A glutamate on a helix of the target, a cysteine methyltransferase from Actinomycetes, lies where two loops of a nanobody binder meet. Around it are hydrophobic side chains and an acidic loop. All structures and binding changes here come from computation, not measurement.

Target: MPGATEPMDETEIDEYADAVLSAVEAVPVGRVSSYGAIAAQVGRALGRGGPRQVARVMRAYGAAVPWYRIARADGTLAPEVASRQAELLATEGVPVRNGRVPRSFRL

Starting nanobody: EVQLVESGGGLVQPGGSLTLSCAASGSISRFRLLAWYRQAPGKKRELVAGIYSNGFTDYMDSVKGRFTISRDNAKNSVYLQMNSLRAEDTAVYYCAAFAVYRYEGVKTYWGQGTLVTVSS

This is the structural model for those sequences.
Amino acid sequence: MPGATEPMDETEIDEYADAVLSAVEAVPVGRVSSYGAIAAQVGRALGRGGPRQVARVMRAYGAAVPWYRIARADGTLAPEVASRQAELLATEGVPVRNGRVPRSFRL
Amino acid sequence: EVQLVESGGGLVQPGGSLTLSCAASGSISRFRLLAWYRQAPGKKRELVAGIYSNGFTDYMDSVKGRFTISRDNAKNSVYLQMNSLRAEDTAVYYCAAFAVYRYEGVKTYWGQGTLVTVSS
Repeated sequence: MPGATEPMDETEIDEYADAVLSAVEAVPVGRVSSYGAIAAQVGRALGRGGPRQVARVMRAYGAAVPWYRIARADGTLAPEVASRQAELLATEGVPVRNGRVPRSFRL
Repeated sequence: EVQLVESGGGLVQPGGSLTLSCAASGSISRFRLLAWYRQAPGKKRELVAGIYSNGFTDYMDSVKGRFTISRDNAKNSVYLQMNSLRAEDTAVYYCAAFAVYRYEGVKTYWGQGTLVTVSS
């Protein structure tokens, strides 16, 4: 009974969270997307959500996906993770200049 | 509870090959990311390769073109094919699995590690 086990079912994330994680997984190596772009993609598919909800999903589940390929719309990195994110992006050949991913690497 | 068991480590000459295997005691279908990490003496544990549930793979730069990660969901296993091995690849290699739970977030499961020594 799927709906009846909602608060007790620790193994299932909701459809929205799953769609966000799947969209992040699809961002190619060496490219960077944005919270807004992910939100628009999922919102077209599911009819709900926005960049803040994407950020919330990423905070809860991001360690299991290439979270570092997601930046702000202007290419800047969230301050809390900027240093670590820049390191990870560098391993894929993506530079961060003045706290910003250059446009040629952004989807 | 999932247990991960690595195998396939050993001593190999530079330029040689090894295949590492990681068998899970249960279904790997809930794991969004399966990965190999390594830790060389005096260094921090680092991600070597990862494979996501959708089949996409990531590699650290120094192993690209030499290492290949793969998974076999029917055997609940993940593999690391290591070719053209170099002394710098000497490390303990760890299998890791990342499961996503609604209220707990991400749980990480680790194997015990398998030693790879690349030496002439």

Numbering runs sequentially along each chain, without an antibody scheme. Each candidate mutates the baseline, the best design so far, initially the starting nanobody.

In the binder, CDR1's R32 forms salt bridges with target D18 and E25, and CDR2's S53 hydrogen-bonds to that same glutamate. What does R32N+S53N do to complex formation?

Prediction: It is strongly disfavoured, and no reliable pose emerges. Asparagine lacks arginine's reach and charge, so lost salt bridges are a likely cause, though S53N may contribute.

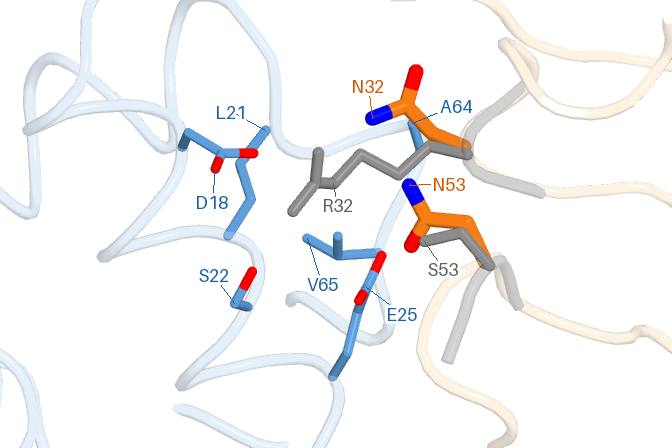
R32N+S53N is overlaid on the baseline pose, with old side chains gray, new ones orange and target residues, including D18 and E25, blue. Dashes in these pictures mark polar contacts in a single prediction; the text goes by what most predictions agree on, which may be fewer bonds.

The binder's L33, in CDR1, rests on target A64, and its F56, in CDR2, on target E25 and A26. Does L33E+F56Y make it stick better?

Prediction: No, modelled binding is much worse, and the binder's placement is uncertain. Burying a charge against alanine may be the larger cost.

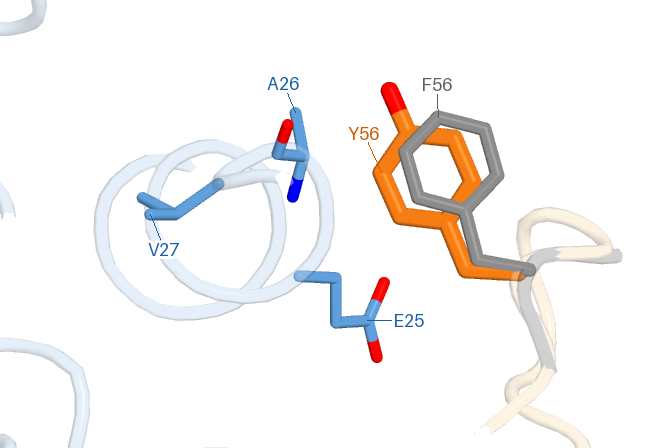
F56Y is overlaid on the baseline pose beside target E25, A26 and V27.

In CDR3, R102 contacts target E10, E12 and Y61, while binder Y103 has no lasting partner. Does R102Y+Y103M raise binding?

Prediction: It doesn't; it lowers computed binding. Binder Y102 lies against target D14, A17 and Y61, and binder M103 against target E10. This packing may not repay the backbone hydrogen bonds that position 102 loses.

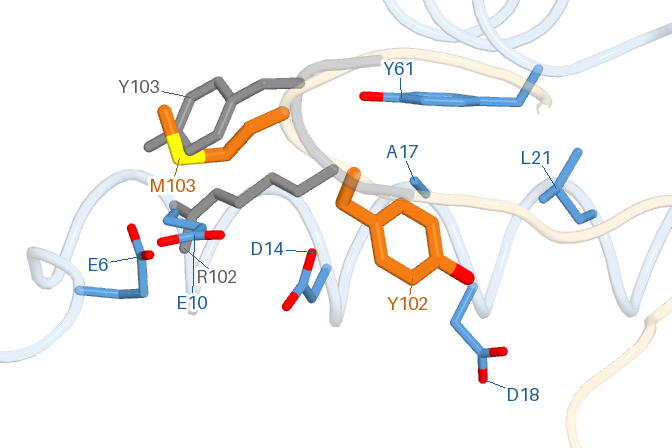
R102Y+Y103M appears with target E10, D14, A17 and Y61.

In CDR2, N54 grazes target E25 and A26, while D58 pairs with target R69 near the acidic E92. Does N54H+D58E hold the target more firmly than the baseline does?

Prediction: No, about as firmly in the model, so the baseline stays. Binder H54 hydrogen-bonds to the target's E25 backbone, and binder E58 to target Y68. The salt bridge persists, but so does the nearby like charge, perhaps limiting any gain.

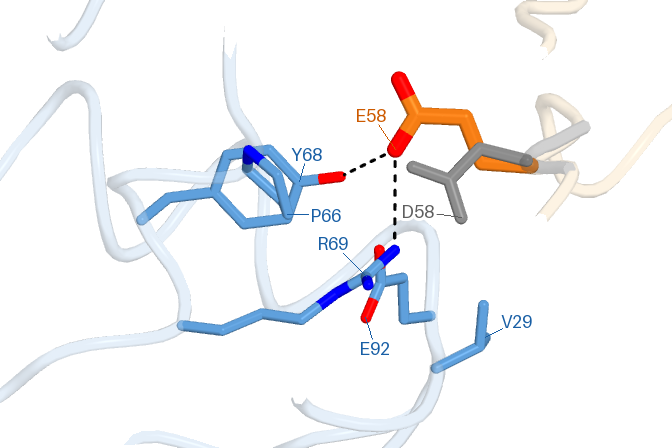
D58E appears with target Y68, R69 and E92.

CDR2's Y52 lies against target E25, V65 and P66, and binder R102 bonds through its backbone to target E10 and Y61. How does Y52F+R102W affect complex formation?

Prediction: It is heavily disfavoured, with no dependable pose. The missing hydroxyl or the bulky tryptophan could be responsible.

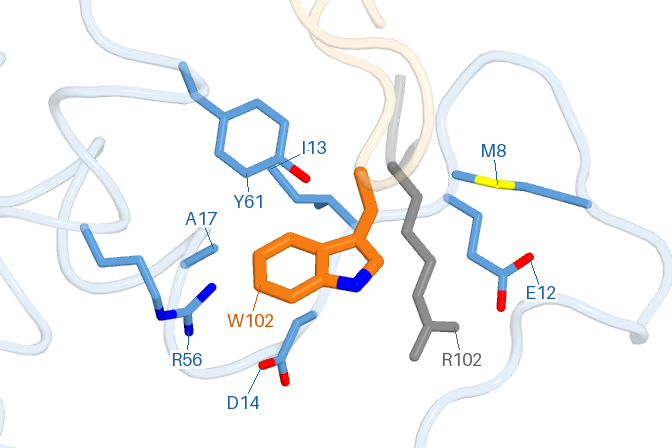
R102W appears with target E12, I13, D14 and Y61.

Binder Y52 covers target V65 and P66, and neighbouring binder S53 hydrogen-bonds to target E25. Does Y52K+S53N help the nanobody stick?

Prediction: No, expected binding is far weaker, and the model settles on no clear arrangement. Lysine probably replaces a ring poorly on this nonpolar patch, and asparagine may not fit where serine does.

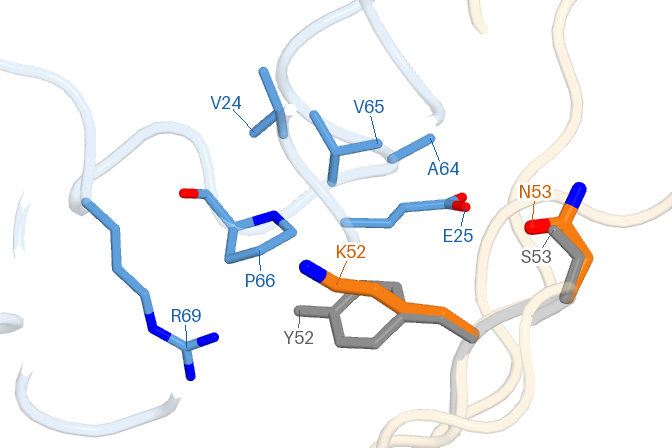
Y52K+S53N is overlaid on the baseline pose near target E25, V65 and P66.

In CDR3, Y101 touches target E10 and T11, and V106 nestles against target Y61, A63 and A64. Does Y101F+V106I increase binding?

Prediction: It doesn't; computed binding drops sharply, leaving no trustworthy pose. The contacts do not explain why such conservative mutations cost so much.

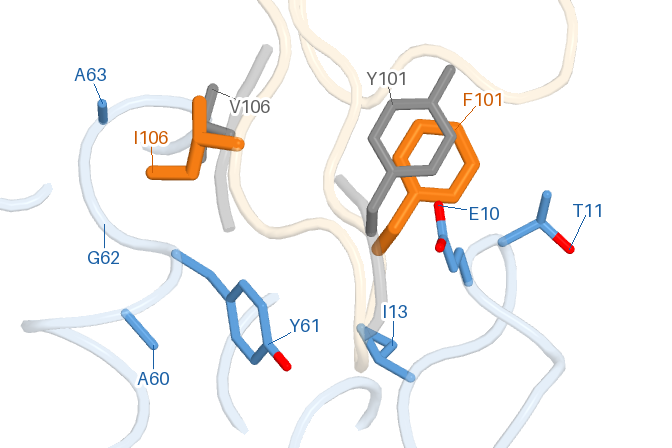
Y101F+V106I is overlaid on the baseline pose near target E10, T11, Y61 and A63.

Binder F56 leans on target E25 and A26, whereas binder Y103 makes no consistent contact. Does F56G+Y103G leave the target more firmly bound?

Prediction: Yes, more firmly in the model, and this candidate becomes the baseline. Binder G56 has no stable partner. The binder's backbone hydrogen bond to target Y61 passes from R102 to G103, and its R30 gains one to the backbone of target T11. Glycine's flexibility may let the loops settle better, though neither mutation can be credited alone.

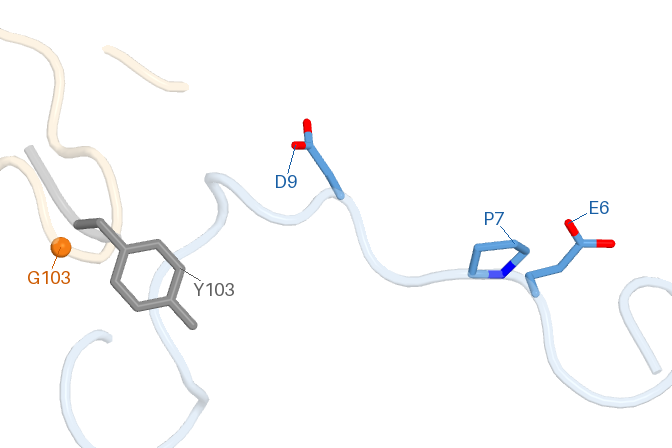
Y103G appears with target E6, P7 and D9.

In this baseline, binder R32 still bridges target D18 and E25, and binder L33 touches target A64. What outcome does R32S+L33V have for complex formation?

Prediction: It is strongly disfavoured, and the binder sits differently. Its S32 hydrogen-bonds to target E25, and its V33 meets target A64 and V65. A small neutral side chain probably cannot replace arginine between the acids.

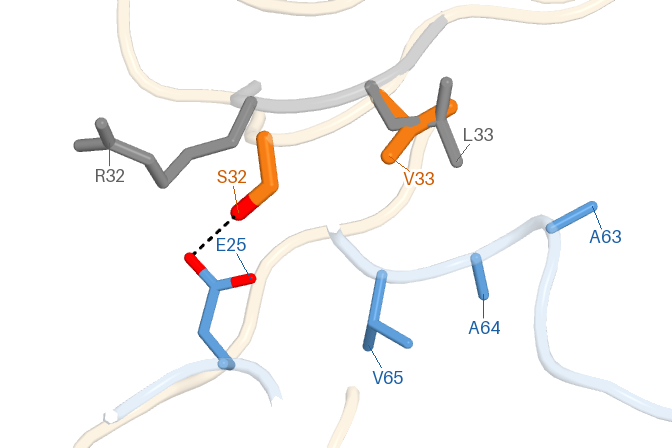
R32S+L33V appears near target E25, A64 and V65, with the old binder overlaid on the new pose.

Binder R32 and S53 both engage target E25, the arginine also reaching target D18 and S22. Does R32K+S53D make the binder stick better?

Prediction: No, modelled binding is far worse, without a convincing pose. Lysine keeps the charge but not arginine's hydrogen-bonding geometry, and aspartate probably repels target E25.

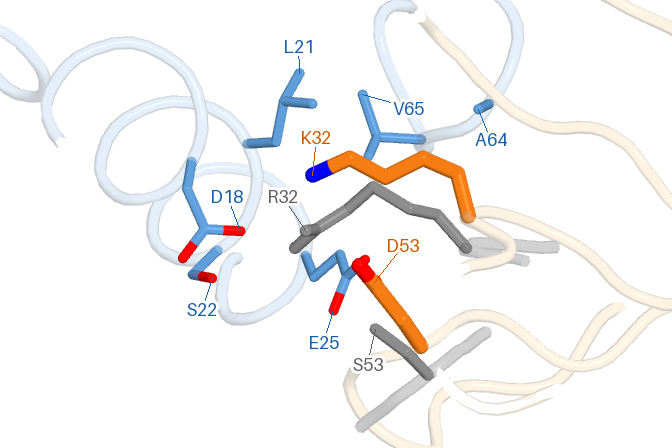
R32K+S53D is overlaid on the baseline pose near target D18, S22 and E25.

Binder Y52 spans target E25, A64, V65 and P66, while CDR3's V100 fits against target I13 and Y61. Does Y52F+V100P raise binding?

Prediction: It doesn't; expected binding falls steeply, and the pose is unresolved. Proline may distort CDR3. Both candidates carrying Y52F fare badly, so the hydroxyl may also matter, although neither isolates it.

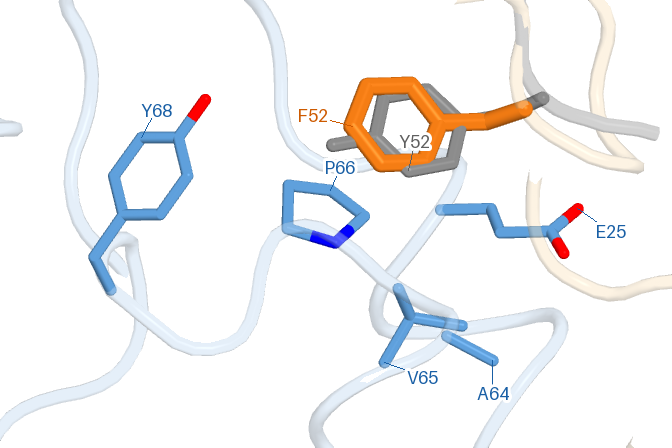
Y52F is overlaid on the baseline pose near target E25, A64, V65 and P66.

In CDR3, F98 only brushes target A64, and Y101 rests on target T11. Is the target held more firmly with F98I+Y101R?

Prediction: No, less firmly in the model. Binder I98 and R101 pack against those same partners, and binder V100 reaches target L21. However, binder R30 loses its hydrogen bonding to target T11, and binder L33 leaves target A64, which may outweigh the gains.

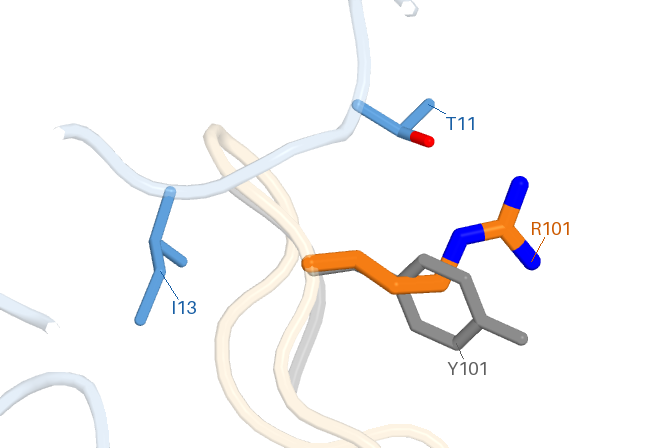
Y101R appears with target T11 and I13.

Binder V100 and V106 both touch target Y61, the former also meeting target I13 and the latter target A63 and A64. How does complex formation respond to V100W+V106R?

Prediction: It is greatly disfavoured, and the binder cannot be placed reliably. Both replacements are much larger than valine and may crowd this surface.

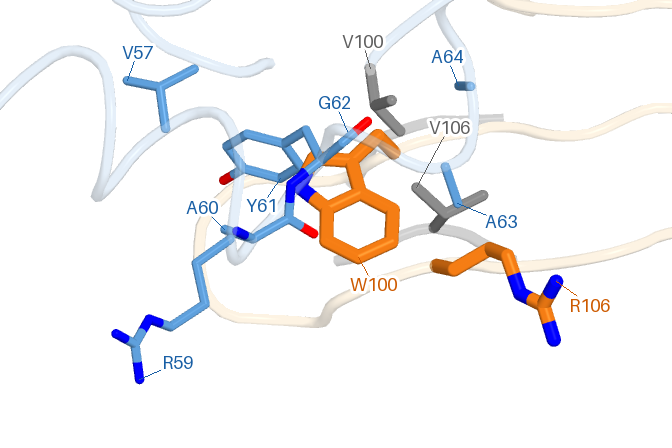
V100W+V106R is overlaid on the baseline pose near target Y61, A63 and A64.

Binder D58 bonds to target Y68 and R69 close to E92, and binder R102 runs along the target loop from E10 to I13. Does D58I+R102E make the nanobody stick better?

Prediction: Yes, computed binding improves, and this candidate becomes the baseline. Binder I58 packs against target Y68, and binder E102 keeps a backbone hydrogen bond to target T11. The binder's D61 and V100 gain contact with target T91 and L21 respectively, while its R30 and G103 lose their hydrogen bonds to the target. Removing an acid near target E92 may repay the lost salt bridge. Binder E102 sits near the like-charged target D14, however, and each mutation's share is unknown.

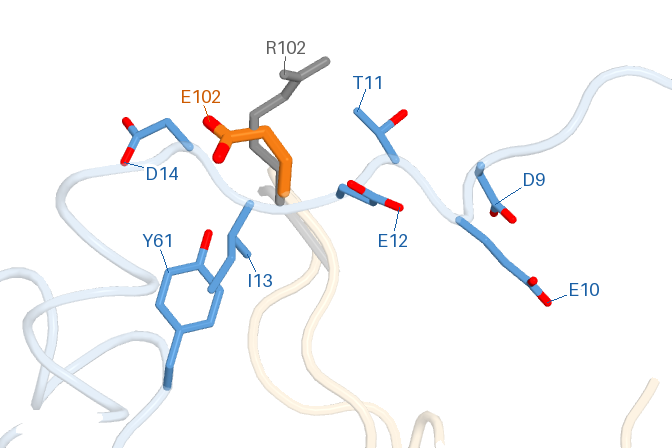
R102E appears with target E10, T11, I13 and D14.

Binder V100 now contacts target I13, L21 and Y61, and binder Y101 touches target E10. Does V100A+Y101R strengthen binding?

Prediction: It doesn't; modelled binding is far lower, with no credible pose. Alanine probably underfills the hydrophobic patch, and Y101R, also present in an earlier weaker candidate, may add to the loss.

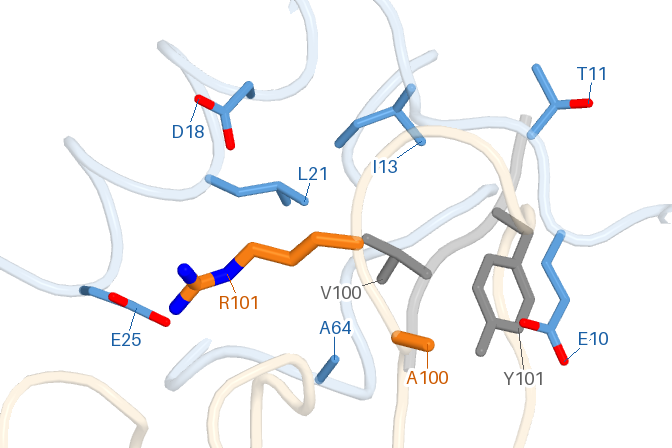
V100A+Y101R is overlaid on the baseline pose near target E10, I13 and L21.

Binder I58 rests against target Y68, and binder Y101 against target E10. Does I58E+Y101W grip the target more firmly than the baseline does?

Prediction: No, much less firmly in the model. Binder E58 hydrogen-bonds to target Y68 and binder W101 touches target E10 and E12, but binder D61 loses target T91. An acid returns beside target E92, now without a compensating salt bridge, which plausibly hurts. The tryptophan may share the blame.

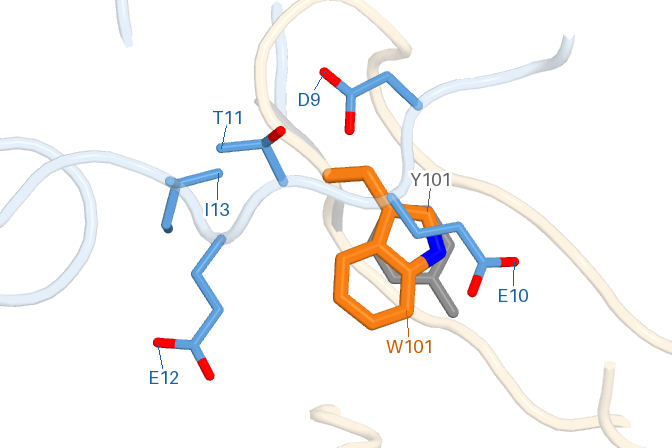
Y101W appears with target E10, T11 and E12.

The best design overall carries F56G+D58I+R102E+Y103G and is predicted to bind far better than the start, with a confidently modelled interface.

Final nanobody: EVQLVESGGGLVQPGGSLTLSCAASGSISRFRLLAWYRQAPGKKRELVAGIYSNGGTIYMDSVKGRFTISRDNAKNSVYLQMNSLRAEDTAVYYCAAFAVYEGEGVKTYWGQGTLVTVSS

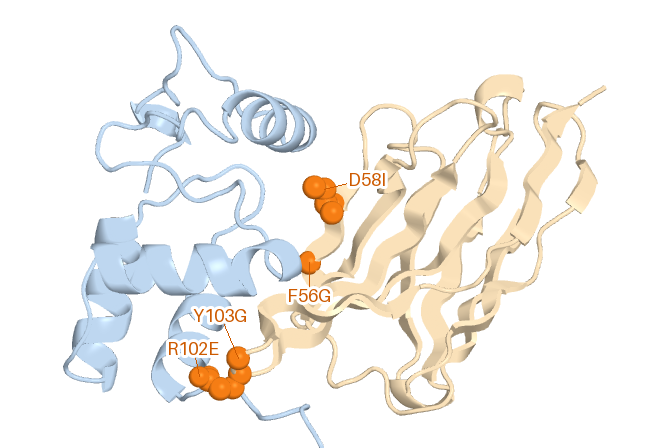
The final complex shows the target in pale blue, the binder in pale orange and the side chains that differ from the start as orange spheres.

The predictions favour a binder that meets target D18 and E25 with arginine at position 32, supported by a small hydrogen-bond donor, serine, at 53. They favour leucine at 33 and tyrosine at 52 over the target's A64 to P66 stretch, compact valines at 100 and 106 around target Y61, and tyrosine at 101 beside the acidic loop. Glycines at 56 and 103 are favoured together, as are a nonpolar isoleucine at 58, against target Y68, and glutamate at 102, where backbone bonding may matter more than charge.

Because every mutation comes paired, these preferences for individual positions remain inferences. The predictions argue against losing the binder's arginine at 32, adding charge at 33, 52 or 53, resizing the valines at 100 and 106, placing an aromatic ring at 102, or leaving an uncompensated acid beside target E92.